Researcher: The target is aminoglycoside N(6')-acetyltransferase type 1 from Clostridia.

Target sequence: MKGEFESLLSGNDAAVFLYRKNGEAVGFAQCQLRHDYVEGTETNPVGYLEGIYVKPGERRKGIARSLLLACEGWARDRGCTEFASDCELTNMESQEFHRSVGFREANRIVAYVRKL

Starting minibinder: RPRLSAAEVIARLAREIVRELRVVRDPDDDDRGEEDGGELFEGAVADGDDRRLAEMALAIVELLLDDRDAYIAQSPETRARLEEYRAALRELLR

Predicted complex (target, then binder):
């Protein structure tokens, strides 16, 4: 896992987009290429939305969609034909955003971890 | 000690801040395609412009610290970490 992280740092496998209004940052998105298995996809690598945020007072104005479109364009320029994402099961706003912009739900996951 | 350059340290801080926060995405209404004066900026994480990346990371951290209503994972630990990142980024950018 450390090698994969270092590969991201040394390549063009990730991007961050920042949205500003009048010099003030009001939203951002971070995306990357994923080269390992991604639920619901059939190609490799895929573009992946790792995080997206819009300031509460700036929501529902197309900013998150603009950030997503930029991330998708970035992935398309790198040869991807699939774009994926995830969110917490309890995050109903994020689930609605994903559906509203055209994502299809691929799976629901419960993850377990323990220390060794 | 570390083989990482200062540029690599800045890039790691910026990536870990964005990636670690697991920020909540809010629904966005695309029926309103109008964007009044907004500007979209791209910062490639692997670019050689470490100052630009650090500036973007600082803007993101400040944005998240300013969100009083929907700051996700509002544990004291998460807020303390964001404050540490802000201080470190401000120091790097002096």

Modeller: Every structure and binding effect discussed here is computed, not measured.

Researcher: If we swap in P27S+L64N, does the binder hold onto the target any differently?

Modeller: Yes, its predicted hold is far weaker, so the starting design remains the baseline. The binder's loop residue Pro27 rests against target Glu93, and Leu64 in its second helix lies against target Phe28 and Tyr53. The variant cannot be placed reliably on the target. Polar asparagine plausibly suits that aromatic patch poorly, but either mutation could be responsible.

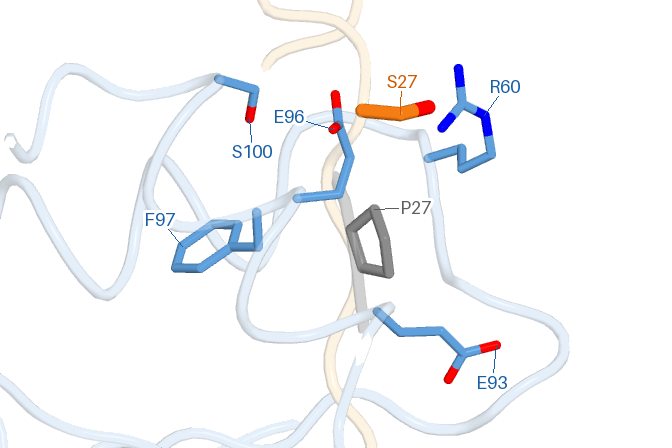
P27S laid onto the earlier pose near target Arg60, Glu93 and Phe97, with the old side chain gray, the new one orange and target residues blue. Only one of the repeated predictions is pictured each time, with dashes for its possible hydrogen bonds; the description keeps to bonds found in a majority of the models.

Researcher: Is P27A something I'd regret ordering, binding-wise?

Modeller: Not really; predicted binding is about unchanged, and the baseline stays. Alanine only grazes target Glu93 and Ser94, and binder Leu40 loses contact with target Tyr19. The proline's packing seems dispensable in this pose.

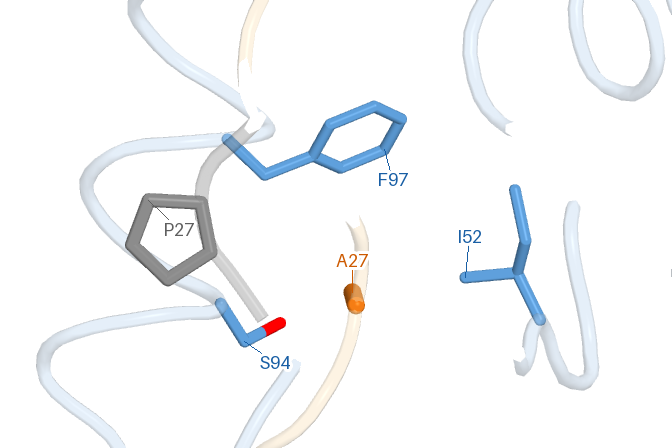
P27A with target Ile52, Ser94 and Phe97.

Researcher: Would ordering V24P+R25E+R32A give me a better binder than I have now?

Modeller: Yes, a better one by prediction, and it becomes the baseline. All three are binder loop positions. Val24 has no stable contact, whereas proline packs against target Glu93 and Phe97. Arg25 leans on target Ile52, while glutamate hydrogen-bonds to the backbone of target Arg60 and meets Ala64 and Phe97. Ala32 gives up arginine's faint touch on target Lys61 and Gly62.

The pose also shifts, bringing binder Ile10 onto target Gln30 and binder Leu21 onto target Tyr53. The loop appears better seated, though no single mutation can take the credit.

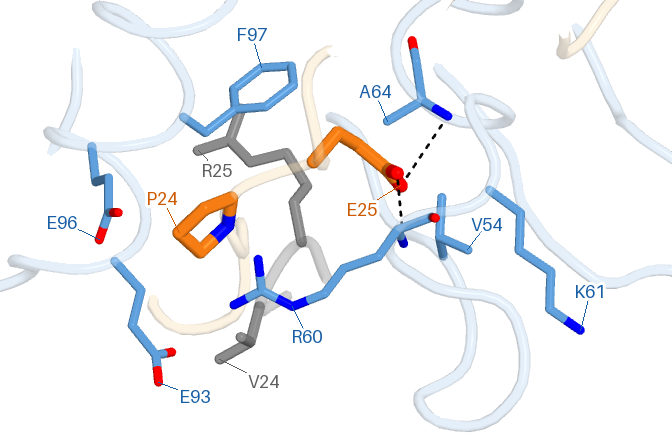
V24P and R25E with target Arg60, Ala64, Glu93 and Phe97.

Researcher: My supervisor wants to know whether L21Y+R22P is a better binder than the baseline.

Modeller: Yes, it's predicted to be the better binder, and both mutations carry forward. In the same binder loop, position 21 trades packing on target Tyr53 for a hydrogen bond from its backbone to target Asn91. Position 22 trades a hydrogen bond to the backbone of target Asp86 for proline packing on Glu93. Binder Glu25 loses its bond to target Arg60, and binder Leu40 leaves target Ala70. Proline restricts backbone motion, so a stiffer loop may outweigh those losses.

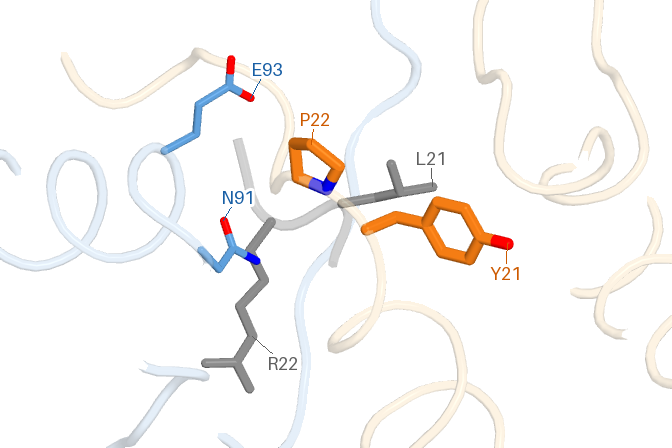
L21Y and R22P with target Asn91 and Glu93.

Researcher: Tighter or looser binding after P22E?

Modeller: Looser, the prediction says, so Pro22 stays. Glutamate in this binder loop forms a salt bridge with target Arg59, but puts a negative charge near target Glu93, where proline packs. Repulsion and added flexibility probably cost more than the bridge returns.

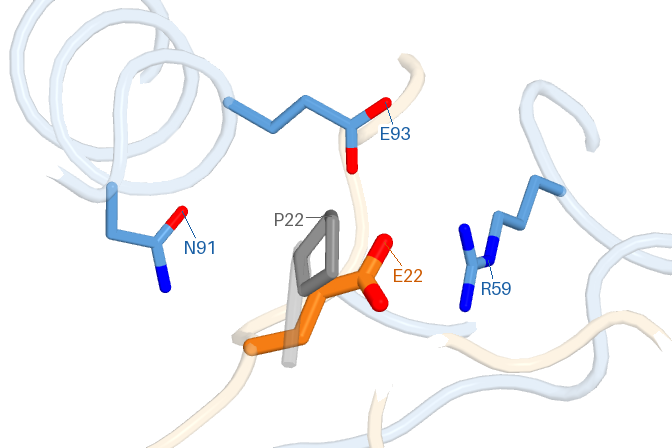
P22E with target Arg59, Asn91 and Glu93.

Researcher: Does swapping in A14I+I60L change the binder's hold?

Modeller: Yes, it's predicted to lose hold, and neither is kept. Ala14 in the binder's first helix sits against target Gln30 and Glu50; isoleucine also reaches Phe28 and Gly51. Position 60 in the second helix meets target Phe28 either way. However, binder Ile10 loses target Gln30, and binder Val18 loses target Tyr53. Extra bulk at 14 may prop the helix away, though I60L could contribute.

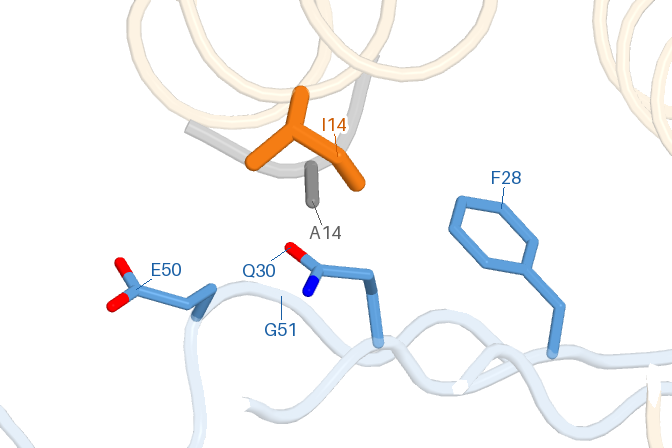
A14I with target Phe28, Gln30, Glu50 and Gly51.

Researcher: Would I regret ordering D36P+E42Q?

Modeller: Not really; computed binding is much the same, and the baseline stands. Proline in the binder's loop removes Asp36's salt bridge with target Lys21. On the binder's strand, Gln42 packs against target Phe17, which glutamate only brushes. Either both effects are small or they cancel.

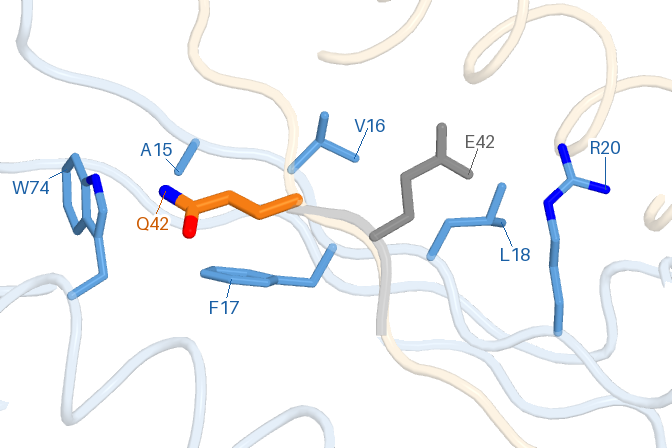
E42Q with target Val16, Phe17 and Leu18.

Researcher: Would A14L+P27V+F41V get me a better binder?

Modeller: No, a much worse one is predicted, so none carries forward. In the binder's first helix, Leu14 keeps target Gln30 but loses Glu50. Loop residue Val27 loses proline's contact with target Ser100. On the strand, Val41 bonds backbone to backbone with target Leu18, which phenylalanine only skims here, and packs on target Arg20.

Binder Leu64 gains target Phe28, but binder Val18 loses it, and binder Arg15 loses its salt bridge with target Glu50. Again a larger residue at 14 accompanies a disturbed helix, which suggests crowding without proving it.

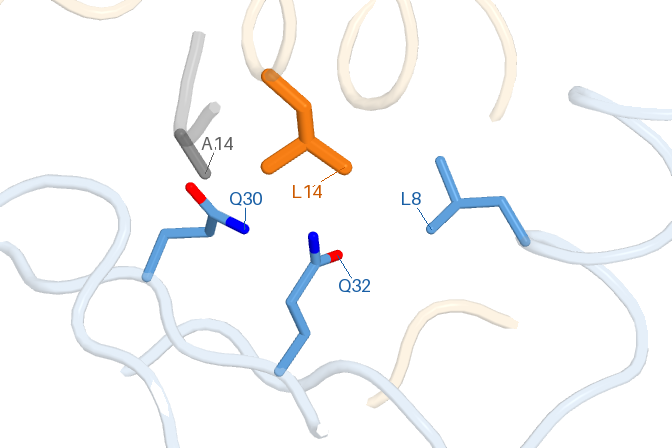
A14L with target Leu8, Gln30 and Gln32.

Researcher: Does the D26G version beat the baseline?

Modeller: No, they're on par in the predictions, so Asp26 stays. This binder loop residue rests on target Gly62, while glycine merely skims target Ser100. The aspartate's contact apparently contributes little.

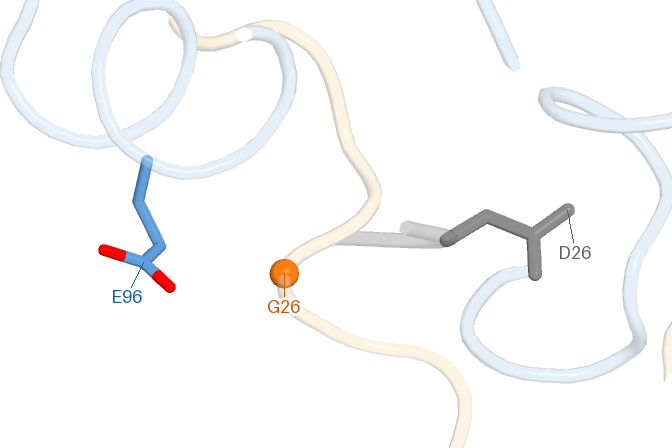
D26G with target Glu96.

Researcher: Tighter or looser with D26I?

Modeller: Neither, really, as modelled, and the baseline is unchanged. Isoleucine also leaves target Gly62 and only brushes Arg59 and Arg60. With acidic, tiny and hydrophobic residues performing alike, this loop position looks tolerant.

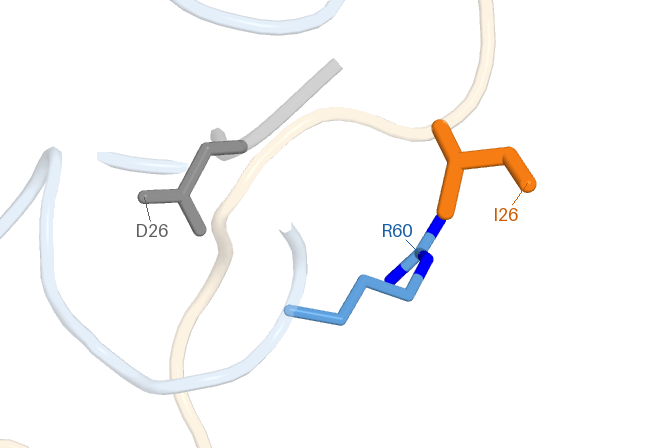
D26I with target Arg60.

Researcher: If we swap in R15K+E39H+L63V, does the hold change?

Modeller: Yes, the predicted hold drops sharply, and the baseline stays. In the binder's first helix, lysine loses Arg15's salt bridge with target Glu50 and its packing on Phe5, though it also escapes the like charge of target Arg34. On the strand, His39 makes a backbone bond to target Arg20, which glutamate hardly reaches here. In the second helix, the shorter Val63 keeps target Ala25, Tyr53 and Lys55 but loses Val26 and Gly27.

Binder Ile17 replaces Val18 against target Phe28 and Tyr53, and binder Arg19 meets target Glu88. Both helices seem less well anchored, but I can't divide the blame.

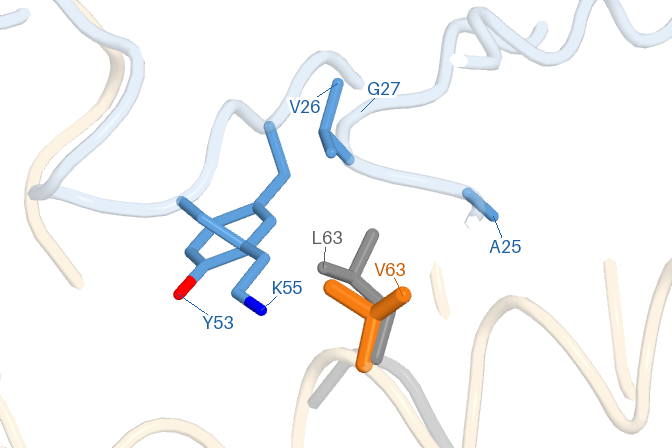
L63V with target Ala25, Val26, Gly27, Tyr53 and Lys55.

Researcher: Is A44D an order I'd regret?

Modeller: No, it improves predicted binding and becomes the baseline. Ala44 on the binder's strand scarcely reaches target Ala14 and Ala15. Aspartate hydrogen-bonds to target Trp74 and forms a salt bridge with Arg78. An indole NH and a positive charge both suit a carboxylate, which likely explains the gain. Near the binder's N-terminus, Pro2, Leu4 and Glu8 also pick up target Glu4, Phe5 and Ser7, respectively.

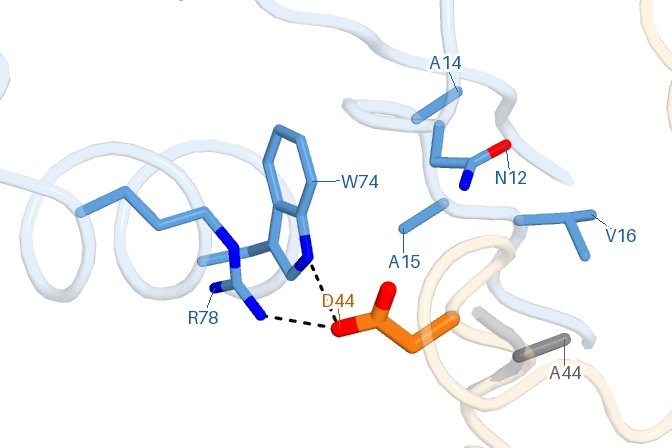
A44D with target Ala14, Ala15, Trp74 and Arg78.

Researcher: Would ordering L4F+G43L give me a better binder?

Modeller: No, a far worse one by prediction, so the baseline stands. In the binder's N-terminal loop, Phe4 loses leucine's packing on target Phe5, and Pro2 and Glu8 lose contacts too. On the strand, Leu43 keeps glycine's backbone bond to target Val16. A side chain there might cause crowding, but the contacts don't show it, and L4F may matter as well.

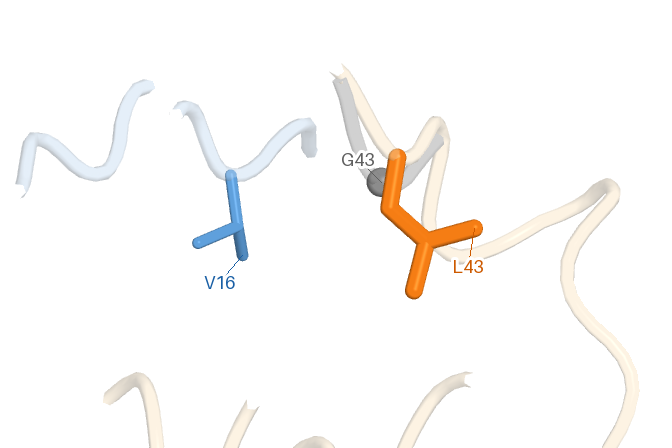
G43L with target Val16.

Researcher: Is the F41R+G43V version better than the baseline?

Modeller: No, it's predicted to be much poorer, and is dropped. Both binder strand positions keep their backbone bonds, to target Leu18 and Val16. But where Phe41 packs against target Arg20, arginine sets one positive charge beside another. Binder Asp26 gains a salt bridge with target Arg60, while the N-terminal contacts go. Repulsion at 41 and bulk at 43 are both plausible causes.

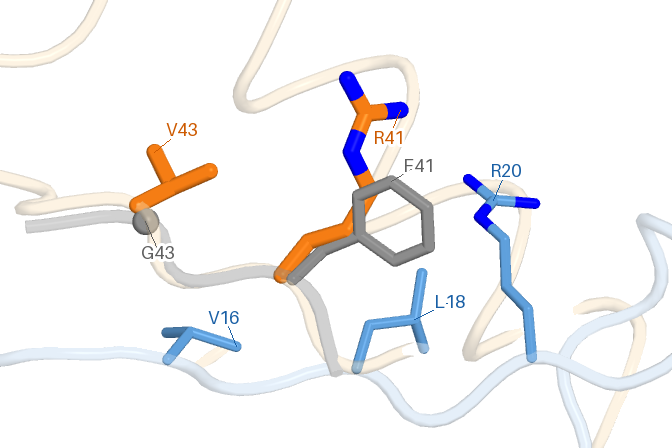
F41R and G43V with target Val16, Leu18 and Arg20.

Researcher: Tighter or looser after P27A on this baseline?

Modeller: Looser in the prediction, although it was neutral earlier, so Pro27 stays. The binder's proline now has no stable target contact, and alanine only grazes target Arg65. Binder Pro2, Leu4 and Glu8 lose packing. Local contacts don't explain the result; perhaps the remodelled loop depends more on proline's stiffness.

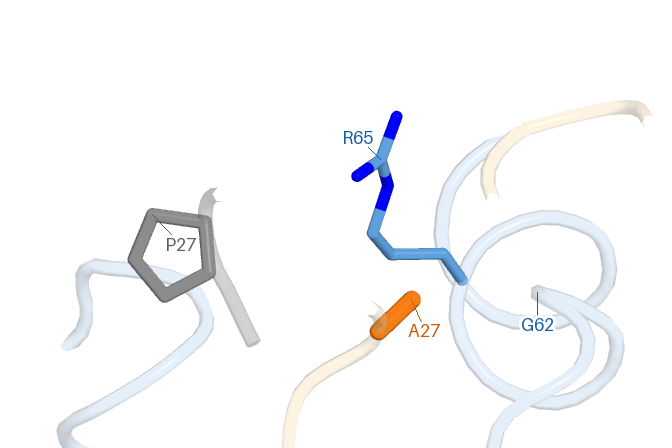
P27A with target Gly62 and Arg65.

Researcher: Does the binder hold on any differently with D26G+F41R+G43V?

Modeller: Yes, its predicted hold is far weaker, and the baseline stays. Binder loop position 26 swaps a faint touch on target Arg60 for one on Phe97. Val43 keeps its backbone bond to target Val16, but Arg41 loses both the bond to target Leu18 and the packing on Arg20. The pose shifts, binder Pro27 meets target Glu96, and the N-terminal contacts disappear. The strand mutations fare badly without D26G too, so they are the likely cause.

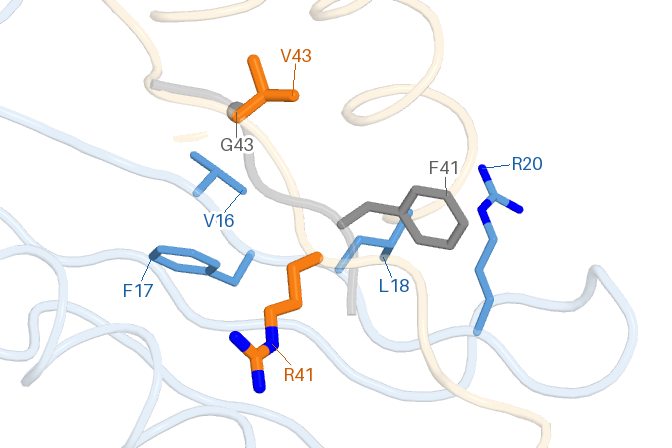
F41R and G43V with target Val16, Phe17, Leu18 and Arg20.

Researcher: Would I regret ordering L40I?

Modeller: Probably; predicted binding gets worse, so Leu40 stays. Either residue on the binder's strand packs against target Phe17, Tyr19, Ser66, Leu67 and Ala70. Binder Ala46 gains target Asn12, and the N-terminal contacts are lost, as with several unrelated mutations. The contacts give no clear reason, though isoleucine's branching near the backbone may fit this pocket less well.

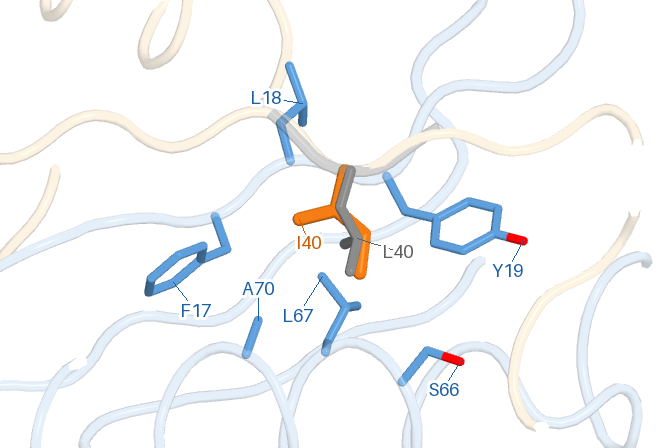
L40I with target Phe17, Tyr19, Ser66, Leu67 and Ala70.

Researcher: Which design comes out best overall?

Modeller: The one carrying L21Y+R22P+V24P+R25E+R32A+A44D. It is predicted to bind far better than the start, with a confidently modelled interface.

Final sequence: RPRLSAAEVIARLAREIVREYPVPEDPDDDDAGEEDGGELFEGDVADGDDRRLAEMALAIVELLLDDRDAYIAQSPETRARLEEYRAALRELLR

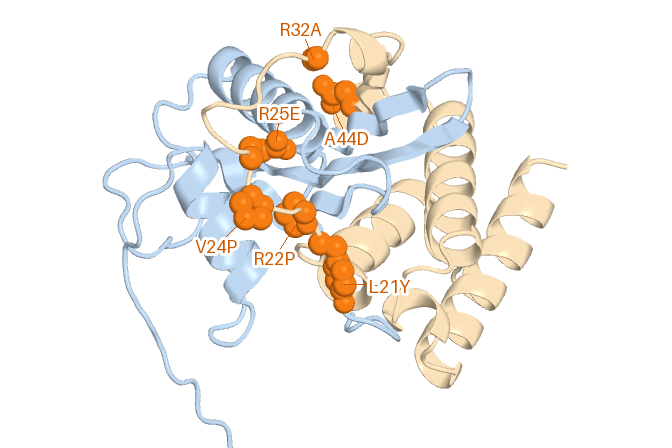
The final complex, with the target pale blue, the binder pale orange and side chains that differ from the start as orange spheres.

Researcher: What does this target want from a binder?

Modeller: The predictions favor a binder strand paired with the target's through backbone bonds at binder positions 39, 41, 43 and 45. They favor leucine at 40 in a largely hydrophobic pocket, and aspartate at 44 facing target Trp74 and Arg78. Phe41 and Gly43 look worth keeping, though neither is tested alone.

On the binder's helices, they favor small Ala14, Arg15 reaching target Glu50, and hydrophobic Val18, Ile60, Leu63 and Leu64 around target Phe28 and Tyr53. That evidence comes from contacts and combined mutations.

In the binder's loop, they favor prolines at 22, 24 and 27, alongside Tyr21 and a Glu25 that finally bonds to the backbone of target Gly62 and Ala64. Position 26 appears tolerant.

They disfavor glutamate at binder position 22 and isoleucine at 40. Less certainly, they argue against bulk at 14 or 43, positive charge at 41, and shorter or polar replacements at 63 and 64.